The target was the DNA-binding domain of a LytTR family transcriptional regulator from Pseudomonadota, with the sequence: MDAIASPTLVHIPCVGHQRILLLPESDIHFAYSDVAGVHVRSLEQQADTQLTLKTLEERTALVRCHRQYLVRLSCVAEIKLLDNGLATLLMKTGDSVPVSRRYLKKLKSLLTL

The starting design was a helical minibinder of 75 residues: SRLMEYKREINDMLNRIADDLTDEELETLEALDKRLLKAETLSDAMRIGGEMEGLMIEYLPESAARRAARGEPNQ

Backbone model:
């Protein structure tokens, strides 16, 4: 009935000048999209991928927290709860990642909060 | 560029209201956003973005057109 989850990717192919960088899936702390494309962030670097956020959500352990952001929960250093039902995640990279109301309840459940 | 700036403006509008949309409404706007991101001219982007703006207005609970049609003058 329900489909079995797609297998997790071993590497995320990322594009650069005259090269394709193969980042291990486990190195990715979060991913996001904007008008320039889809970006993935590790401790050492940010890279661009031609994969969609939907594919990343389906094929990685990253969890959606905003329409344009996916995160690895184990890489979250701090969660700041806001008065309006929103939240911000402080990642181990030092970056802040937004959590929208649509996703917060599920995120709290996954973090046993 | 003006094309990228326009795309960013539409993206920002969608982000501001996304949590107030149903799953179906958001899916519709996401499909248009995908086409907007692929647009290569400002003219094409504005055509798609205009459709998205119209839907965003229609989807909000306080649609100006719906209020005007009901004759709600205040509040």
């Amino acid at each position: 009935m329900d489909a079995i989850a797609s297998p997790t990717l071993v590497h995320i192919p990322c594009v650069g000048h005259q090269r394709i960088l193969l980042l291990p899936e486990s190195d990715i702390h979060f991913a996001y999209s904007d008008v320039a494309g889809v970006h993935v962030r590790s401790l050492e670097q940010q890279a661009d991928t031609q994969l969609t956020l939907k594919t990343l959500e389906e094929r990685t352990a990253l969890v959606r927290c905003h329409r344009q952001y996916l995160v690895r929960l184990s890489c979250v250093a701090e969660i700041k709860l806001l008065d309006n039902g929103l939240a911000t995640l402080l990642m181990k990279t030092g970056d802040s990642v937004p959590v929208s109301r649509r996703y917060l309840k599920k995120l709290k459940s996954l973090l046993t909060l | 560029s003006r094309l990228m700036e326009y795309k960013r403006e539409i993206n920002d509008m969608l982000n501001r209201i996304a949590d107030d949309l149903t799953d179906e409404e958001l899916e519709t706007l996401e499909a248009l956003d995908k086409r907007l991101l692929k647009a290569e001219t400002l003219s094409d982007a504005m055509r798609i973005g205009g459709e998205m703006e119209g839907l965003m207005i229609e989807y909000l609970p306080e649609s100006a057109a719906r209020r005007a049609a009901r004759g709600e003058p205040n509040q």

The site on the target combined a small nonpolar patch with a polar, positively charged surface. The loop residues Val35 and Ala36 formed the patch. Arg67 and Gln68 lay in another loop, just after the strand bearing His66, and Ser100 led into a helix carrying Arg101, Arg102 and Tyr103. All structures and changes in binding described here were computed, and none was measured.

The binder met this surface with two helices. From the first, Met4 and Lys7 rested against the nonpolar patch, Asn11 and Asn15 hydrogen-bonded to target Arg67 and Gln68, and Leu14 lay against that same arginine. At the end of the helix, binder Asp19 engaged the target segment from Ser100 to Arg102, and Asp20 paired with Arg101. The backbone of binder Ala18 and Leu21 hydrogen-bonded to target Arg102. From the second helix, Asp23 and Leu26 also met Arg102, Glu30 and Asp33 formed salt bridges with target Arg67, and Leu37 leaned on Val35.

Every substitution was made in the binder. Each mutant was built from, and compared with, the best design so far, called the reference, which at the outset was the starting design.

Under N15Q, the predicted affinity of the binder moved sharply downward. Asn15, in the first helix, had hydrogen-bonded to both Arg67 and Gln68 of the target, whereas the mutant could not be placed on the target with confidence. Glutamine offers the same amide on a side chain one methylene longer, which suggested that the reach of the polar group mattered as well as its chemistry.

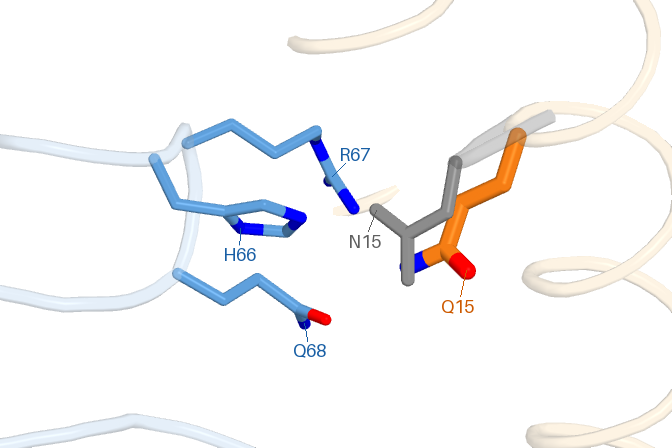
N15Q, laid onto the earlier design's pose near target His66, Arg67 and Gln68, with the old side chain gray, the new one orange and target residues blue. Each close-up shows one of several predicted models, with close polar atoms joined by dashes; some don't hold up in repeat predictions, and the text doesn't count them.

The E30Q mutant's computed affinity was much lower than that of the reference. Glu30 had reached from the second helix to form a salt bridge with target Arg67, and no reliable arrangement of the complex emerged without it. Glutamine keeps nearly the same shape and can still form hydrogen bonds, so the missing negative charge was the likeliest cause.

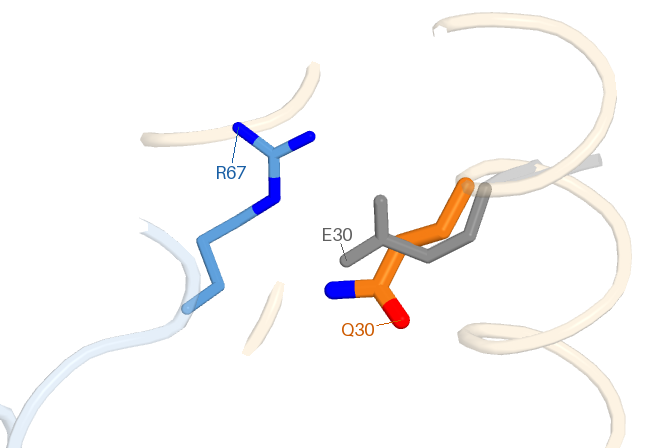
E30Q beside target Arg67, with the mutant laid onto the earlier design's pose.

For N15L, the prediction signalled a large loss of affinity, and the binder's position again became uncertain. Leucine is close to asparagine in size but has no polar group with which to continue the hydrogen bonds to target Arg67 and Gln68. Read together with the glutamine mutant, this implied that position 15 needed both a short side chain and a polar tip.

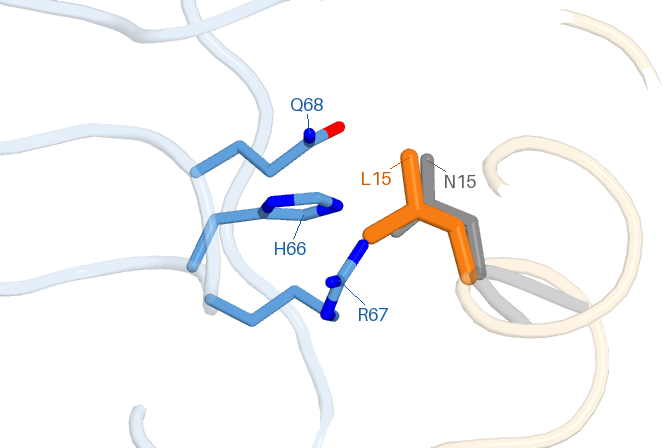
N15L superposed on the earlier design's pose, with target His66, Arg67 and Gln68.

The L14K mutant lost much of its predicted affinity. Leu14, in the first helix, had provided a nonpolar surface against target Arg67, and the lysine version yielded no dependable model of the complex. An arginine can pack against hydrocarbon with its methylene groups and the flat face of its guanidinium. Lysine presumably spoiled that setting by bringing a second positive charge close by.

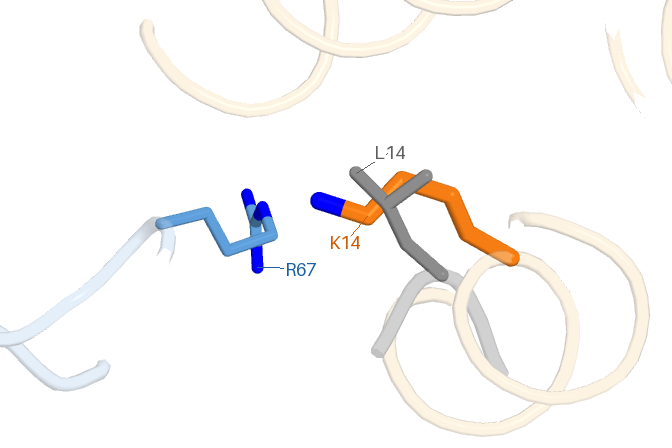
L14K next to target Arg67, shown in the pose of the earlier design.

With E30M, recognition of the target was expected to deteriorate greatly. Methionine is long and flexible enough to lie along an arginine, but it cannot replace the salt bridge from Glu30 to target Arg67, and the binding geometry was left unresolved. A polar and a nonpolar neutral replacement had now both fared badly, strengthening the inference that the carboxylate was what counted.

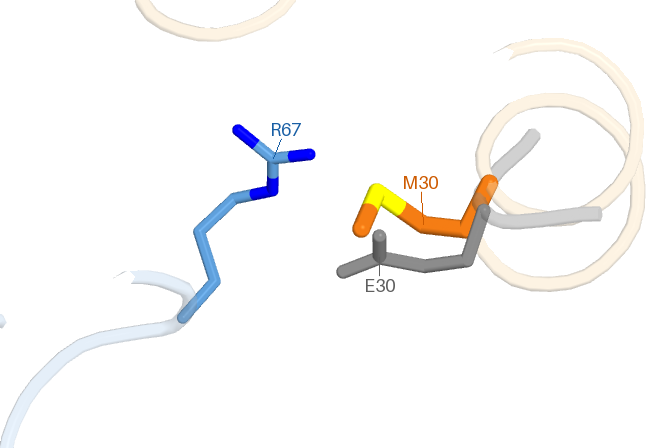
E30M and target Arg67, with the mutant placed on the earlier design's pose.

The D19N mutant underperformed the reference in predicted binding. Asp19, at the end of the first helix, had hydrogen-bonded to target Ser100 and to the backbone of Arg101 and Arg102, while also packing against Ser100 and Arg101. The mutant's own contacts could not be established. Backbone NH groups at the start of a helix are natural partners for a carboxylate, and asparagine probably suited them less because it removes the charge and turns one acceptor into a donor.

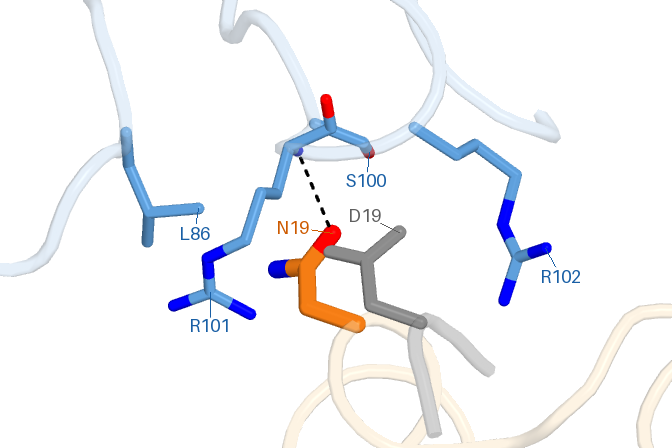
D19N with target Leu86, Ser100, Arg101 and Arg102.

Under D19A, modelled affinity fell steeply, and no trustworthy binding mode was found. Alanine removed all of the side-chain hydrogen bonding that Asp19 had offered to the target's Ser100 to Arg102 segment, along with much of its packing surface. The loss was larger than with asparagine, consistent with an amide retaining part of the aspartate's role and a methyl group very little.

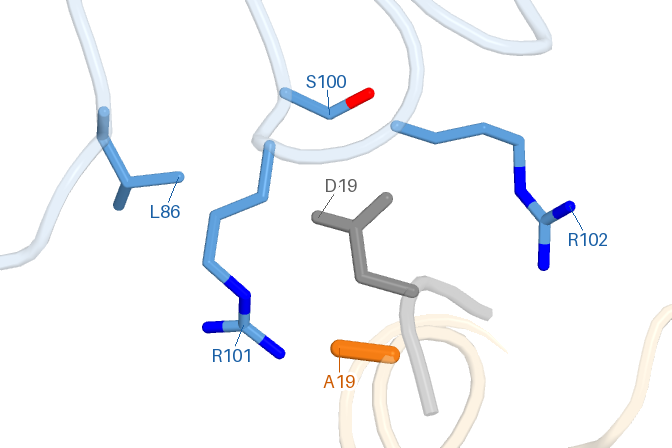
D19A overlaid on the earlier design's pose, among target Leu86, Ser100, Arg101 and Arg102.

The mutant combining N11F and L14P had about the same computed affinity as the reference, which was retained. Asn11 had hydrogen-bonded to target Arg67 and Gln68. Phe11 instead spread over target Ser33, Asp34, Val35 and Gln68 and made a backbone hydrogen bond with Arg67, while Pro14 packed against that arginine as leucine had.

Elsewhere, binder Ala18 lost its hydrogen bond to target Arg102 and Glu30 lost its salt bridge. Binder Asp19 gained packing against Arg102, and the binder's own Arg67 and Arg70 came near the like charge of target Arg101. The new aromatic surface may have offset these costs and the strain that proline usually brings to a helix, but the two substitutions could not be judged separately. The Glu30 salt bridge, at least, appeared dispensable in this rearranged interface.

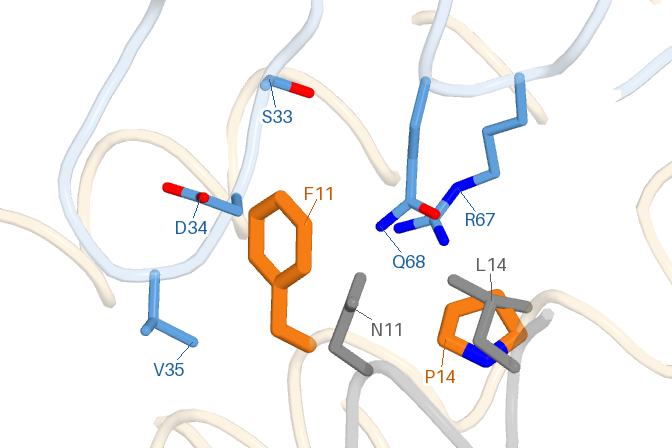
N11F and L14P with target Ser33, Asp34, Val35, Arg67 and Gln68.

For D33F, the prediction pointed to a large gain in affinity, and this mutant became the reference. Asp33, in the second helix, had formed a salt bridge with target Arg67, whereas Phe33 only grazed Val35, Arg67 and Gln68. Such light contact did not fully explain the gain. Possibly a second carboxylate added little to an arginine already paired with Glu30, and a ring was better suited to the boundary between that arginine and the nonpolar valine.

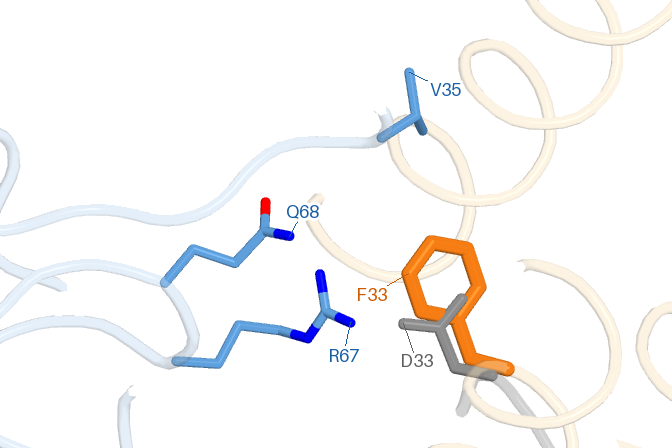
D33F with target Val35, Arg67 and Gln68.

The mutant carrying R8Y and D19N lost a great deal of predicted affinity relative to the new reference. Arg8, in the first helix, had packed against target Val35, and Asp19 had held the Ser100 to Arg102 segment, so both ends of the interface were altered. The resulting complex was poorly defined. D19N had already been unfavorable alone and probably contributed, but the effect of Tyr8 was not isolated.

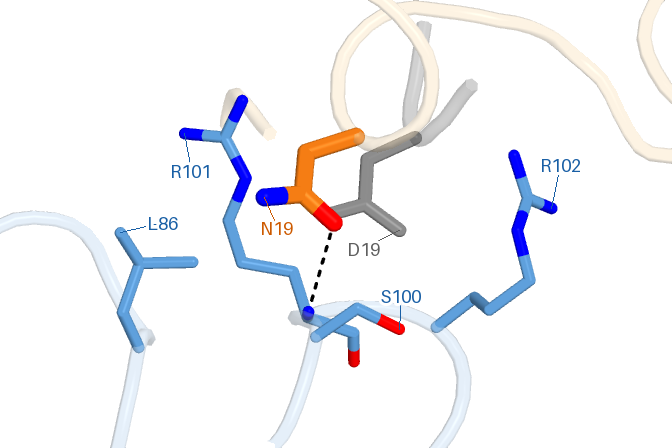
The D19N substitution of this double mutant, with target Leu86, Ser100, Arg101 and Arg102.

On making F33L, recognition of the target was predicted to weaken. Phe33 had brushed target Val35, Arg67 and Gln68, and Leu33 kept only a faint contact with Arg67. Since leucine is also neutral and hydrophobic, those properties alone seemed insufficient to account for the advantage of phenylalanine. The ring's greater reach or flat shape may have helped, and Phe33 stayed in the reference.

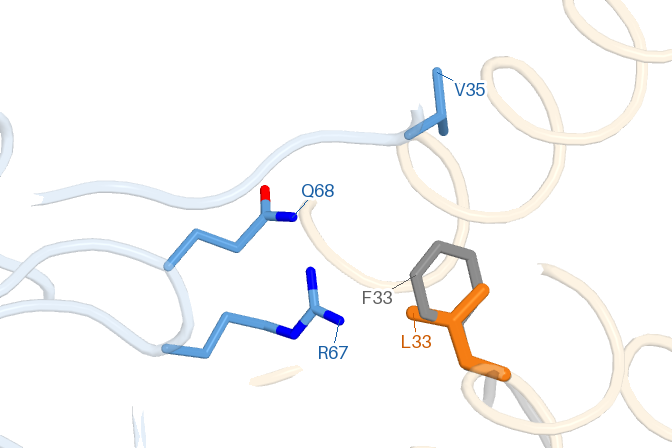
F33L with target Val35, Arg67 and Gln68.

The combination of N15Y and D20W stood far below the reference in computed binding. It replaced the amide that bonded to target Arg67 and Gln68, and the carboxylate that paired with target Arg101, with two bulky aromatic groups. No convincing placement of the binder resulted. The earlier sensitivity of position 15 made the tyrosine a plausible cause, although the lost salt bridge at position 20 could also have mattered.

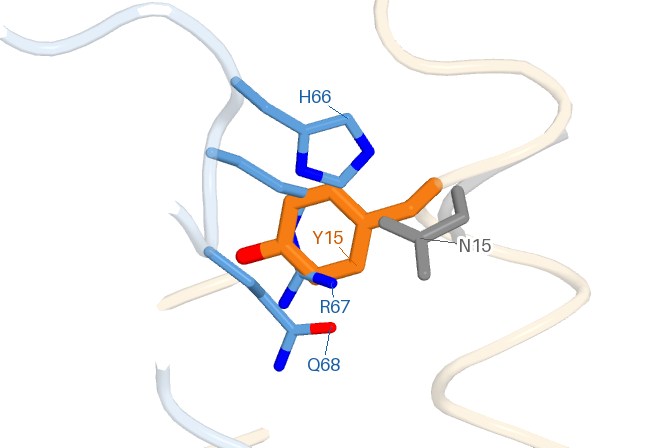
The N15Y substitution of this double mutant, laid onto the earlier design's pose near target His66, Arg67 and Gln68.

Under K34D, predicted affinity moved upward, and the mutant replaced the reference, with Phe33 retained. Neither Lys34 nor Asp34, in the binder's second helix, made a persistent contact with the target, so no direct interaction explained the result. Reversing a positive charge on a helix that faced an arginine-rich site may have improved attraction at a distance, or it may have acted within the binder itself.

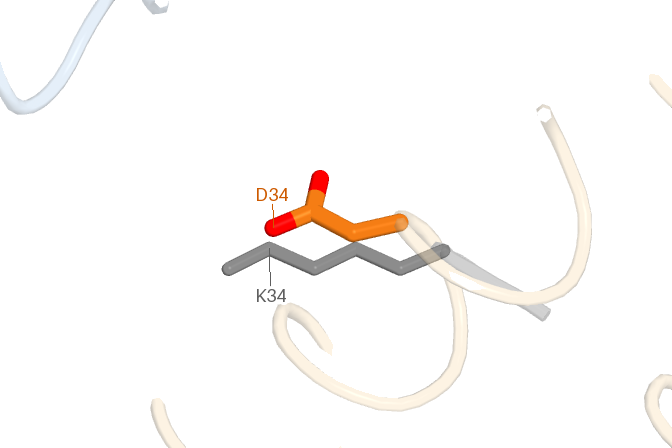
K34D, with no target residue close enough to be drawn.

The modelled affinity of the mutant with E51R and E62K was essentially that of the reference, and the pair was not kept. Both positions lay in the third helix and had no lasting contact with the target before or after substitution. Two acids had become bases without evident cost, which argued against overall charge as a sufficient explanation for the effect of K34D. The location of a charge probably mattered more.

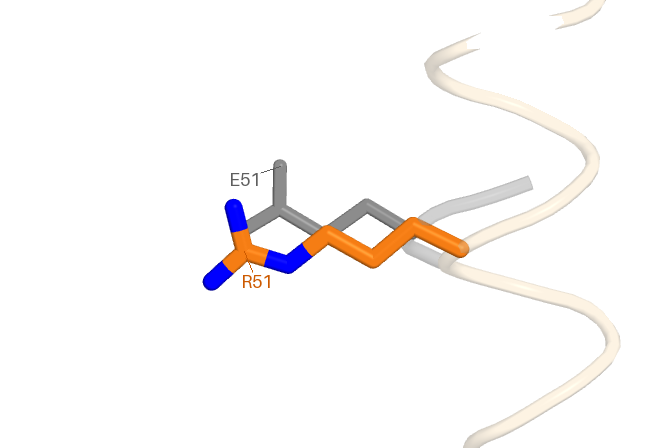
The E51R substitution of this double mutant, with no target residue near enough to appear.

For S63A together with R70S, the prediction indicated a gain in affinity, and both were carried into the reference. Neither of these third-helix positions engaged the target steadily, with either the old or the new side chain. Elsewhere, binder Asp19 gained packing against target Arg102, and the binder's Arg67 came to rest against target Arg101 despite their like charges. Alanine may have steadied the helix, or removing Arg70 may have eased repulsion from the target, but neither substitution was tested alone.

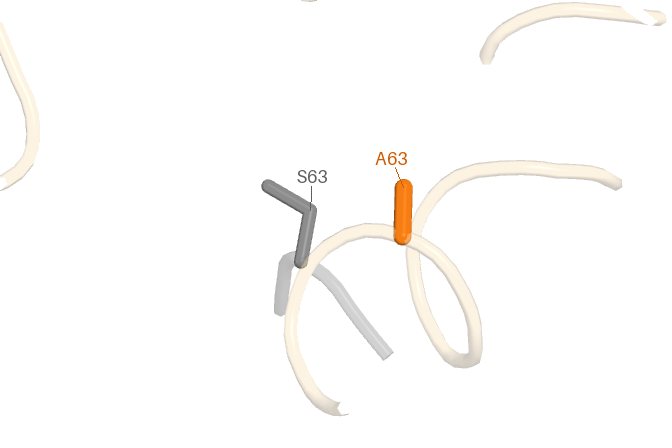
The S63A substitution of this double mutant, with no target residue within drawing range.

The mutant bearing N11Y and F33H lost predicted affinity heavily, and its orientation on the target became doubtful. Asn11 had hydrogen-bonded to target Arg67 and Gln68, and Phe33 had lightly touched Val35 and Arg67. Tyrosine gave up the compact amide, while histidine supplied a smaller, more polar ring. Either could have been responsible. Because Phe11 had been tolerated alongside Pro14, the result did not establish that position 11 excluded aromatic residues.

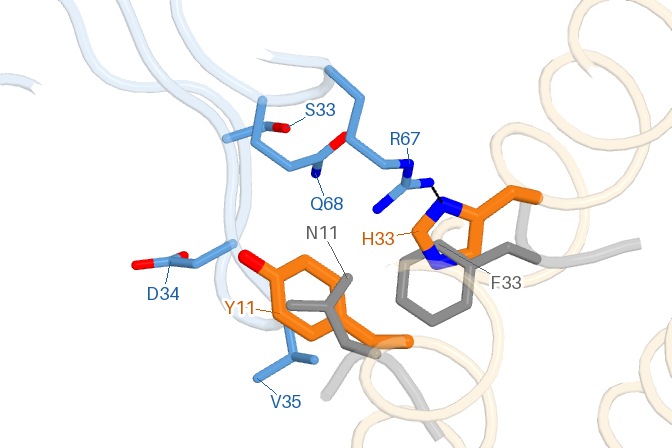
N11Y and F33H with target Ser33, Asp34, Val35, Arg67 and Gln68.

With E72K, recognition of the target was expected to continue much as before, and the reference was left unchanged. Position 72 lay in the loop following the binder's third helix, where neither glutamate nor lysine held a stable contact with the target. Here too, a charge reversal outside the interface appeared to matter little.

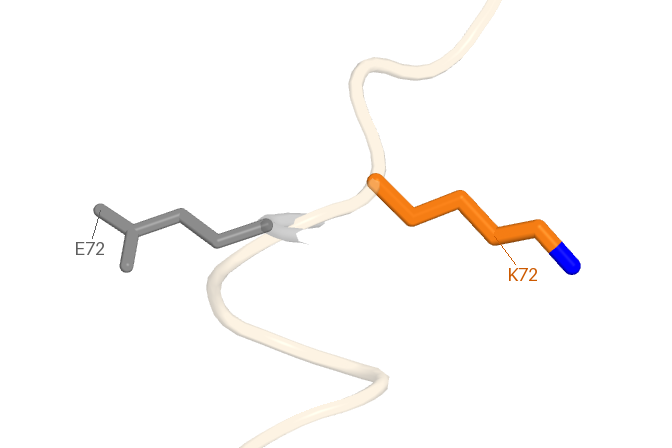
E72K, with the old binder laid onto the new pose and no target residue close enough to be drawn.

The best design overall carried D33F, K34D, S63A and R70S. It was predicted to bind far better than the starting design, and its interface was modelled with confidence. Its sequence was: SRLMEYKREINDMLNRIADDLTDEELETLEALFDRLLKAETLSDAMRIGGEMEGLMIEYLPEAAARRAASGEPNQ

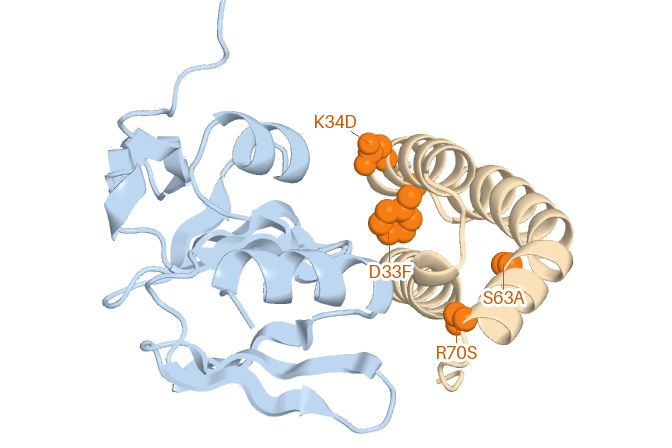
The whole final complex, with the target pale blue, the binder pale orange and the side chains that differ from the start shown as orange spheres.

The predictions favored a binder that met the target's arginines with closely fitted polar groups. Around target Arg67 and Gln68, they favored a short amide at position 15, a carboxylate at 30 and an uncharged packing surface at 14, with Asn11 completing the hydrogen bonds in the best design. At the target's Ser100 to Arg102 segment, they favored aspartate at 19. Asp20, Asp23, Leu26 and the backbone of Ala18 and Leu21 supported that region, while Met4, Lys7, Arg8 and Leu37 covered the patch around target Val35, although none of these was varied alone.

The changes to avoid, by these predictions, were lengthening Asn15 or making it nonpolar, neutralizing Asp19 or Glu30, and placing a positive charge at 14. The gains came at the margin of the interface and beyond it: phenylalanine in preference to aspartate or leucine at 33, aspartate in place of lysine at 34, and Ala63 with Ser70 as a pair. The favored design thus kept its central hydrogen bonds and the Glu30 salt bridge while exchanging a second salt bridge to target Arg67 for an aromatic ring.